Side-chain preferences of a nanobody modelled against a carboxylate–amine ligase

A tyrosine in a loop of the target, a carboxylate–amine ligase, lay at the heart of the site, where two of the nanobody's binding loops met it. All structures, gains, losses and ties described here were computed rather than measured.

Target sequence: MKYKLFRSPGDLDKAVRKHELVAVETGKNIDDVADALIRAVRDDLAEMPEYAHCETAAYAPEPVQEHRRVRRYQYEMMGVVYPQYAEKNILIDYGVIEEAE

Starting nanobody: EVQLVESGGGLVQAGGSLRLSCAASGRTSSIIQYGWFRQAPGKERTFVARILVLSGFTYYADSVKGRFTISRDNAKNTVYLQMNSLKPEDTAIYYCAAHDLRDRSGEYNYWGQGTQVTVSS

The predicted pose of the binder on its target:
């Protein structure tokens, strides 16, 4: 199975930005590639210059939830940025497409 | 459906110490950080400290840095605030707060009822 990781638009209804391919991982199933996808999200956050001095986290892939049905993604992931001087965290959505090889 | 309950507040003399506890219960598996806030009489609620669940990284307000320590016991779902070298200006109601990842606003969406800390001179 091929797993394509995309940075999903933060506001799909407003279409503020295009989603971008961040990484491609190959494995038997989602659990097989989960750690690699987590690292890819963290690397993507680390490349964002506006957050260069912030702590960040990446959370494991989860099946797309009912209220967030985006037809093309089979899994969703979350990147979180923790600004040092702000109480509000920044959440960055990612989508994962599962494809047969 | 997360409940946060603070305890450990009370009256203490300046220079003294207190340890606050925040017991988290309910659906806590998606909480990504905990924080302590305080509100003095007639003032706005202000940030004190926070801890990130995944990394354990901590942040402090400048006014408490070096005196207060936030920590977490993963097994007990309990967050602590160790307060040392207390000053009268630390007198406030202290609130525990949590951010659930499912709340996409990025804000703290669960709050405790608060515990009173009074520091006498």
């Amino acid at each position: 199975m091929k797993y394509k990781l995309f940075r999903s638009p933060g506001d799909l209804d407003k279409a503020v930005r295009k989603h971008e391919l961040v990484a491609v991982e190959t494995g038997k199933n989602i659990d097989d590639v989960a750690d690699a996808l987590i690292r890819a999200v963290r690397d993507d956050l680390a490349e964002m210059p506006e957050y260069a001095h912030c702590e960040t986290a990446a959370y494991a892939p989860e099946p797309v939830q009912e209220h967030r049905r985006v037809r093309r993604y089979q899994y969703e992931m979350m990147g979180v940025v923790y600004p040092q001087y702000a109480e509000k965290n920044i959440l960055i959505d990612y989508g994962v497409i599962e494809e047969a090889e | 459906e997360v409940q946060l309950v603070e305890s450990g507040g009370g009256l203490v003399q300046a220079g003294g110490s207190l340890r606050l506890s925040c017991a988290a219960s309910g659906r806590t598996s998606s909480i990504i950080q905990y924080g302590w806030f305080r509100q003095a009489p007639g003032k706005e609620r202000t940030f004190v400290a926070r801890i990130l669940v995944l990394s354990g990284f901590t942040y402090y307000a400048d006014s408490v840095k070096g005196r207060f320590t936030i920590s977490r016991d993963n097994a007990k779902n309990t967050v602590y605030l160790q307060m040392n070298s207390l000053k009268p200006e630390d007198t406030a109601i202290y609130y525990c707060a949590a951010h659930d990842l499912r709340d996409r606003s990025g804000e703290y969406n669960y709050w405790g009822q608060g515990t009173q800390v009074t520091v006498s001179s």

Numbering ran sequentially along each chain, without an antibody scheme. The tyrosine was target Y82, and its loop continued through Q84, E87, K88 and N89. Neighbouring target strands presented Y59, M78, V80 and D93. Each trial was made on, and compared with, the current lead, initially the starting nanobody.

The first trial combined D103W and R104I in CDR3. D103 grazed target L91, while R104 lay against target M78 and formed salt bridges with E76 and D93, despite the nearby positive R68. The predicted effect was negative. The variant could not be placed reliably; losing the salt bridges was a plausible cause, although the bulky tryptophan could also have contributed.

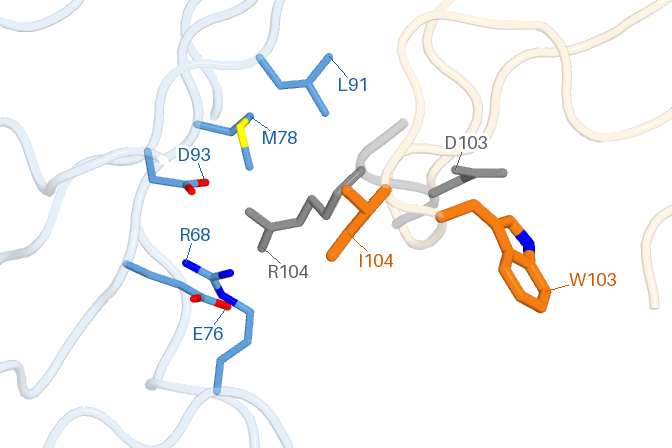
R104I and D103W overlaid on the earlier pose near target E76, L91 and D93, with old side chains gray, new ones orange and target residues blue. Dashes in these pictures mark polar contacts in a single prediction; the text goes by what most predictions agree on, which may be fewer bonds.

In CDR2, L54F replaced a leucine that rested against target Y59. The variant scored below the current lead. Its pose was uncertain, but the larger, rigid ring may have fitted poorly beside the strand.

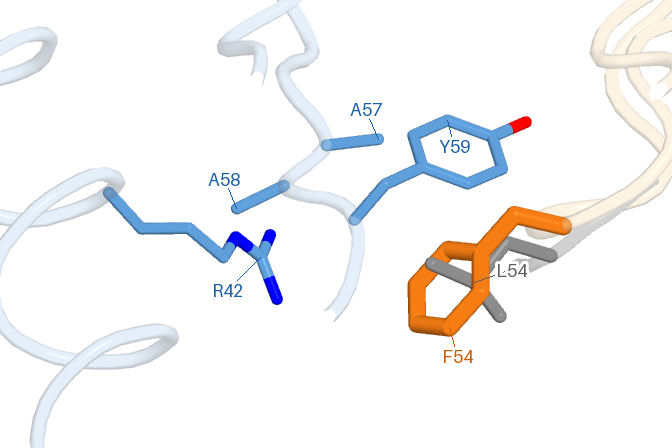
L54F beside target A57, A58 and Y59.

L54M exchanged the same leucine, target Y59's neighbour, for flexible methionine. Predicted affinity fell. No dependable pose emerged, though the result suggested that hydrophobicity alone was insufficient here.

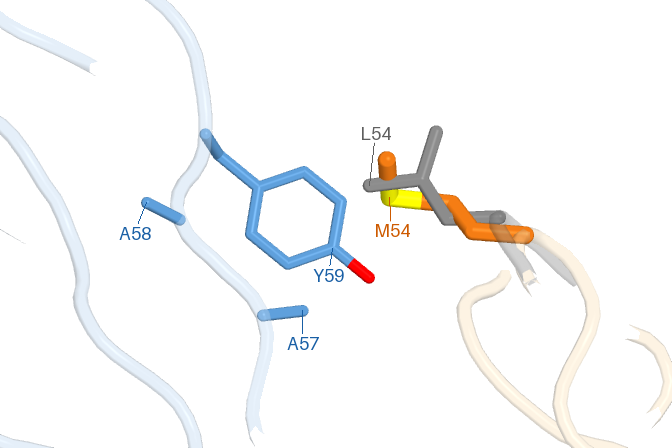
L54M with target A57, A58 and Y59.

R104N put a short amide in place of the arginine bridging target E76 and D93. Predicted affinity fell sharply. The binding geometry was unresolved, but this single change implied a need for arginine's charge, its reach, or both.

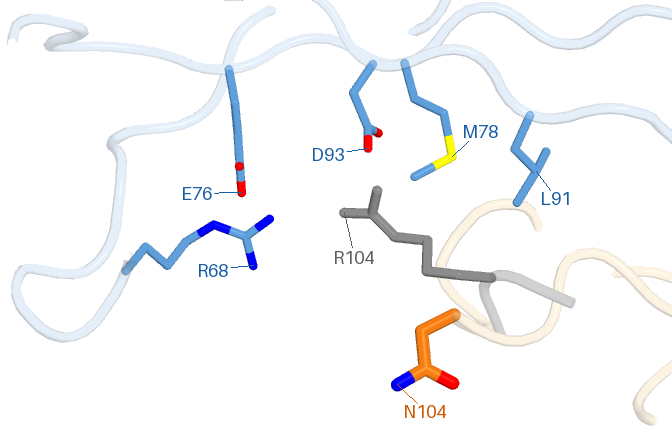
R104N near target E76, M78 and D93.

R104H offered the same acidic pair an imidazole ring. The predicted effect was negative, and the pose again doubtful. Histidine, shorter and mostly uncharged at neutral pH, probably could not sustain the salt bridges.

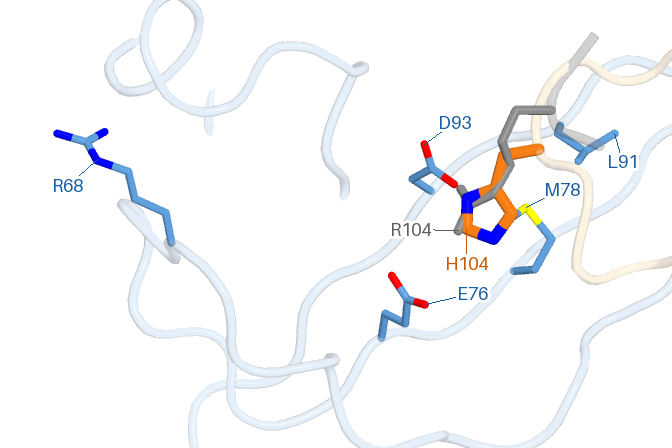
R104H near target E76, M78 and D93.

F57V shrank a CDR2 residue that leaned on target E55. The variant scored about level with the current lead and was not kept. Valine still reached E55, although binder L54 lost contact with target Y59. An aromatic ring appeared dispensable here.

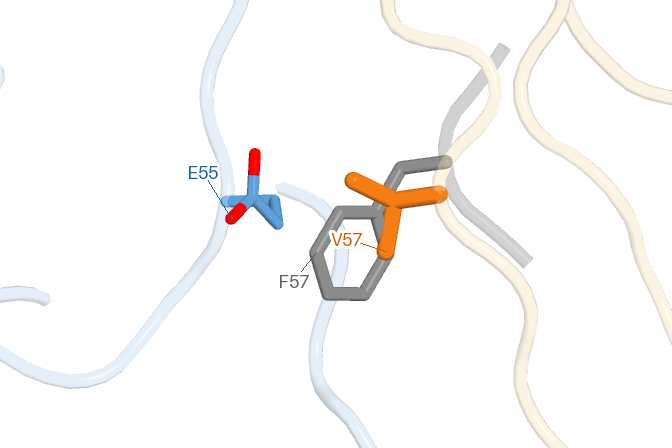
F57V beside target E55.

The next trial paired Q33S in CDR1 with H99E in CDR3. Q33 touched target Y82, and H99 both contacted and hydrogen-bonded to target N89. Predicted affinity fell, and no trustworthy pose was obtained. Serine may have been too short, or glutamate unwelcome near target E87.

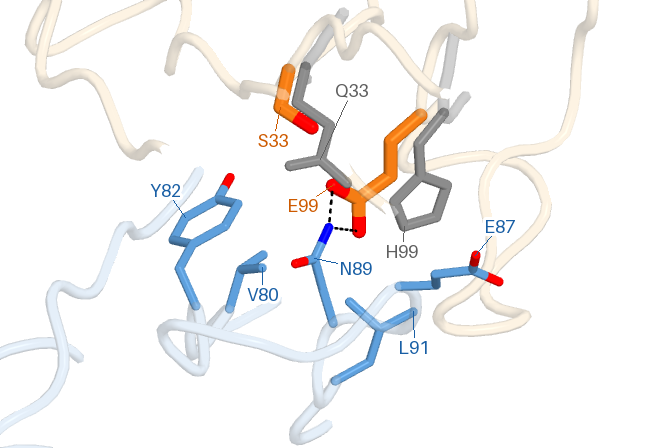
H99E and Q33S with target Y82, E87 and N89.

L101I, at a CDR3 leucine touching target Y59 and M78, was tested with R104H, at the arginine paired with E76 and D93. This variant scored below the current lead and had no well-defined pose. Since R104H alone had been unfavourable, little could be inferred about the isoleucine.

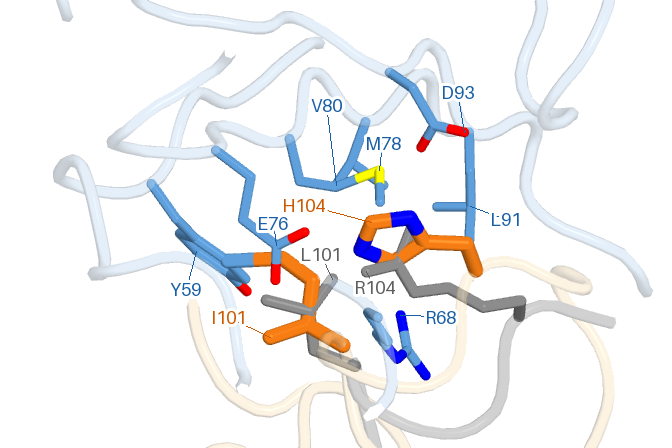
R104H and L101I near target Y59, E76, M78 and D93.

L54Q and E107Y were then made together. L54 lay against target Y59, and E107 in CDR3 against target K88. Predicted affinity rose substantially, and the variant became the current lead. Q54 hydrogen-bonded to the backbone of target A58, and Y107 spanned E87 and K88, while binder H99 lost its packing against N89. The amide may have satisfied an exposed strand edge, and the tyrosine may have covered more of the loop while removing a negative charge near E87. Their contributions could not be separated.

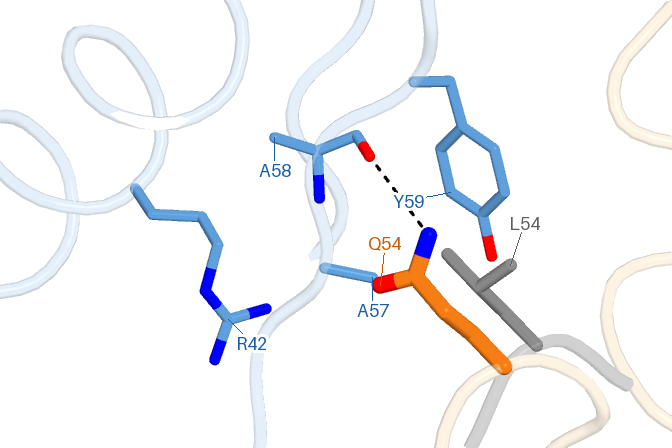
L54Q beside target A57, A58 and Y59.

I32V shortened a CDR1 residue nestled among target Y59, V80 and Y82, while R104Q neutralised the partner of target D93. The predicted effect was strongly negative. No reliable pose was found; the loss agreed with the earlier arginine replacements, though weaker hydrophobic packing might have added to it.

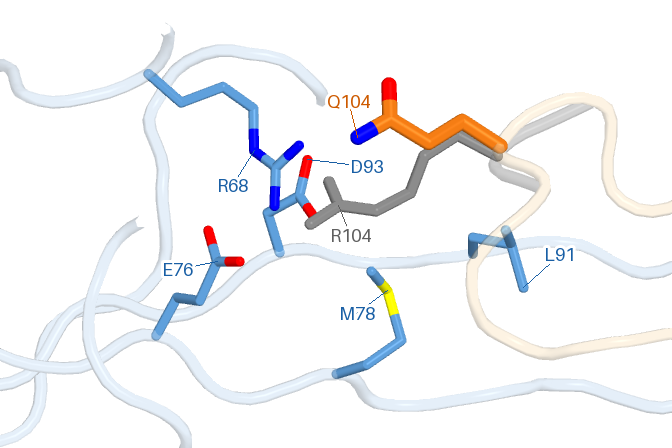
R104Q overlaid on the earlier pose near target E76, M78 and D93.

Q33T came with Y59S in the binder's CDR2. Q33 contacted target Y82, while binder Y59 hydrogen-bonded to that residue's backbone and lay against target Q84. The variant scored far below the current lead. Its placement was uncertain, but shortening both residues probably withdrew support from the target loop.

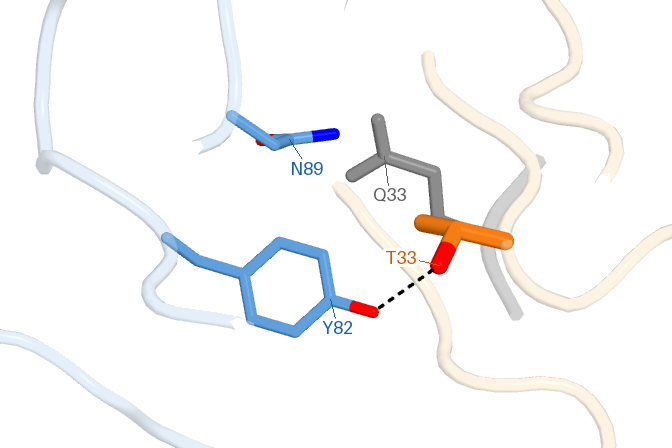
Q33T with target Y82 and N89.

V53D introduced an acid at a CDR2 position with no consistent target contact. The predicted effect was positive, and this variant became the current lead. D53 hydrogen-bonded to target Y59, which Q54 now also touched. Binder I32 gained a backbone hydrogen bond to target Y82, while binder Y59 lost its bond to that residue. The carboxylate probably helped by accepting a hydrogen bond from the target tyrosine's hydroxyl.

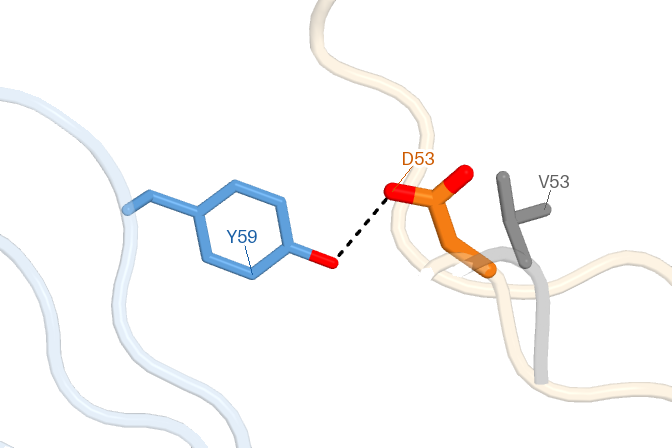
V53D beside target Y59.

S55K in CDR2 was combined with G106L in CDR3. S55 only brushed target E55, whereas G106 shared a backbone-to-backbone hydrogen bond with target N89. Predicted affinity fell steeply, leaving no credible pose. A leucine may have crowded the close backbone approach that glycine allowed, although the lysine's part was unknown.

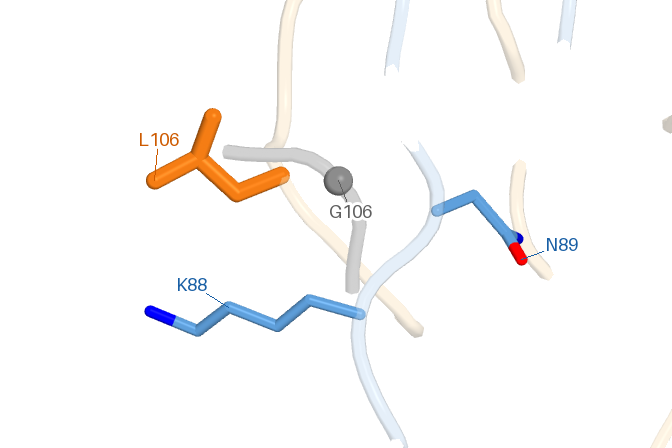
G106L overlaid on the earlier pose beside target K88 and N89.

Q54I and F57R followed. Q54 touched target A57 and Y59 and bonded to the A58 backbone, while F57 rested on target E55. The predicted effect was negative and large. I54 retained only the Y59 contact, and R57 formed a salt bridge with E55. That charge pair evidently did not offset the costs, which probably included the lost backbone bond.

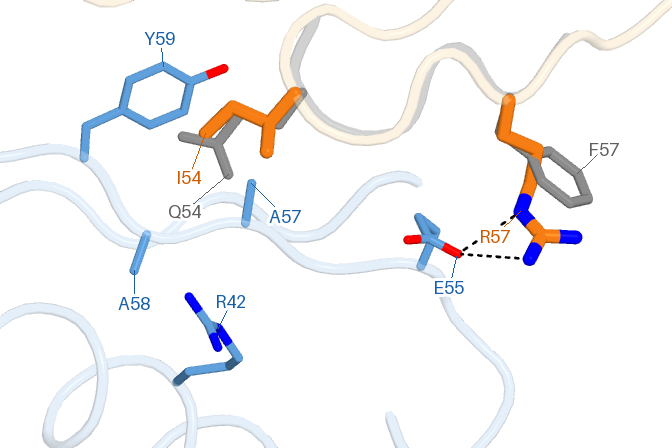
Q54I and F57R with target E55, A57, A58 and Y59.

Q54L and Y107E restored the starting residues in place of the glutamine bonded to target A58 and the tyrosine covering E87 and K88. The variant scored below the current lead. L54 touched only target Y59, and E107 gave up E87 but formed a salt bridge with K88; binder Y59 regained its bond to target Y82. The glutamine and tyrosine therefore seemed useful, as a pair, even with D53 present.

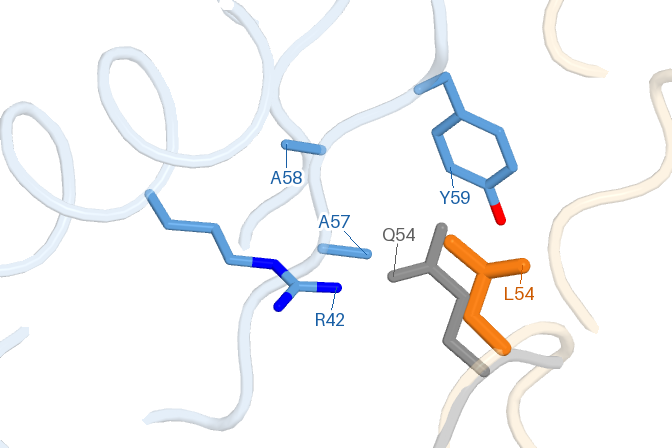
Q54L beside target A57, A58 and Y59.

Y59G removed the binder side chain that lay against target Q84. Predicted affinity fell markedly. Glycine made no lasting contact, binder R50 lost its hydrogen bonds to target P83 and N89, and Y107 left E87, although binder K65 gained a bond to target Y85. The ring seemed to brace the wider interface along this loop.

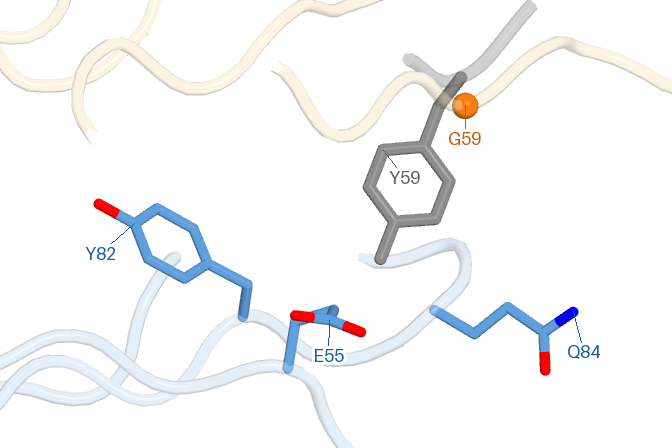
Binder Y59G near target Y82 and Q84.

I32L was paired with L52A in CDR2. I32 contacted target Y59, V80 and Y82, with a backbone bond to the last, and L52 touched target E55 and Y82. The variant scored far below the current lead. L32 left Y82 and bonded through its backbone to target Y59, while A52 kept only Y82. Binder D53 and L101 lost their contacts with target Y59. Despite new contacts from binder F47, R50 and Y59, the fit around the two target tyrosines had probably loosened.

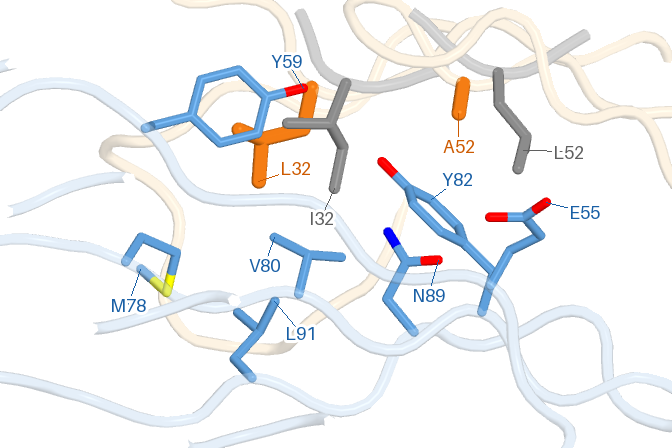
I32L and L52A among target E55, Y59, V80 and Y82.

Q54Y replaced the amide bonded to target A58, and S105K a CDR3 serine in marginal contact with target K88. The predicted effect was strongly negative, and the complex could not be modelled with confidence. A bulky ring at the strand edge or a positive charge beside K88 could each have been responsible.

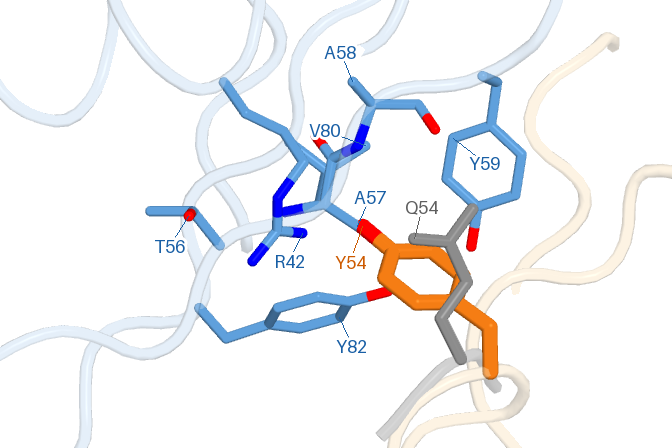
Q54Y overlaid on the earlier pose near target A57, A58 and Y59.

F57E placed an acid where phenylalanine touched target E55. Predicted affinity fell. E57 stayed against E55, bringing like charges together, while binder R50 lost both hydrogen bonds and binder Y59 left target Q84. Since valine had been tolerated here, repulsion was a likelier cause than loss of the ring.

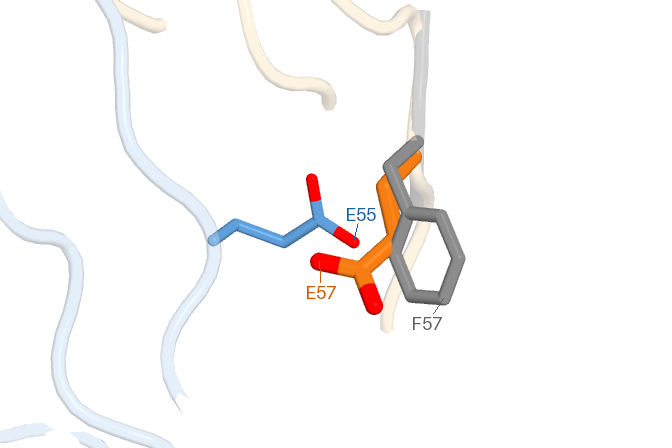
F57E beside target E55.

The best design overall carried V53D, L54Q and E107Y. It scored far above the starting nanobody, and its interface was predicted with moderate confidence.

Final nanobody: EVQLVESGGGLVQAGGSLRLSCAASGRTSSIIQYGWFRQAPGKERTFVARILDQSGFTYYADSVKGRFTISRDNAKNTVYLQMNSLKPEDTAIYYCAAHDLRDRSGYYNYWGQGTQVTVSS

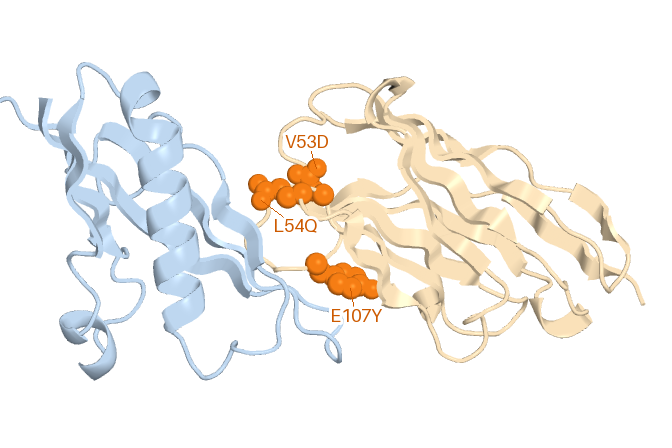
The final complex, with the target pale blue, the binder pale orange and side chains differing from the start shown as orange spheres.

Taken together, the predictions favoured a binder that surrounded target Y59 and Y82 with hydrophobic side chains and added well-placed hydrogen bonds. Binder I32, L52 and L101 supplied the packing, with Q33 alongside Y82, though none was tested alone. An acid at binder position 53 suited target Y59, and arginine at 104, reaching D93 across M78, outperformed every replacement tried. Along the target loop, the predictions favoured keeping binder Y59 against Q84, with R50, H99 and the G106 backbone bonded to N89. Glutamine at 54 for the A58 backbone and tyrosine at 107 for E87 and K88 were favoured as a pair.

The predictions argued against shorter, uncharged residues at binder position 104, phenylalanine or methionine at 54, removal of the side chain at 59, and an acid at 57, where an uncharged residue sufficed. New salt bridges to target E55 or K88 did not rescue variants that gave up other contacts.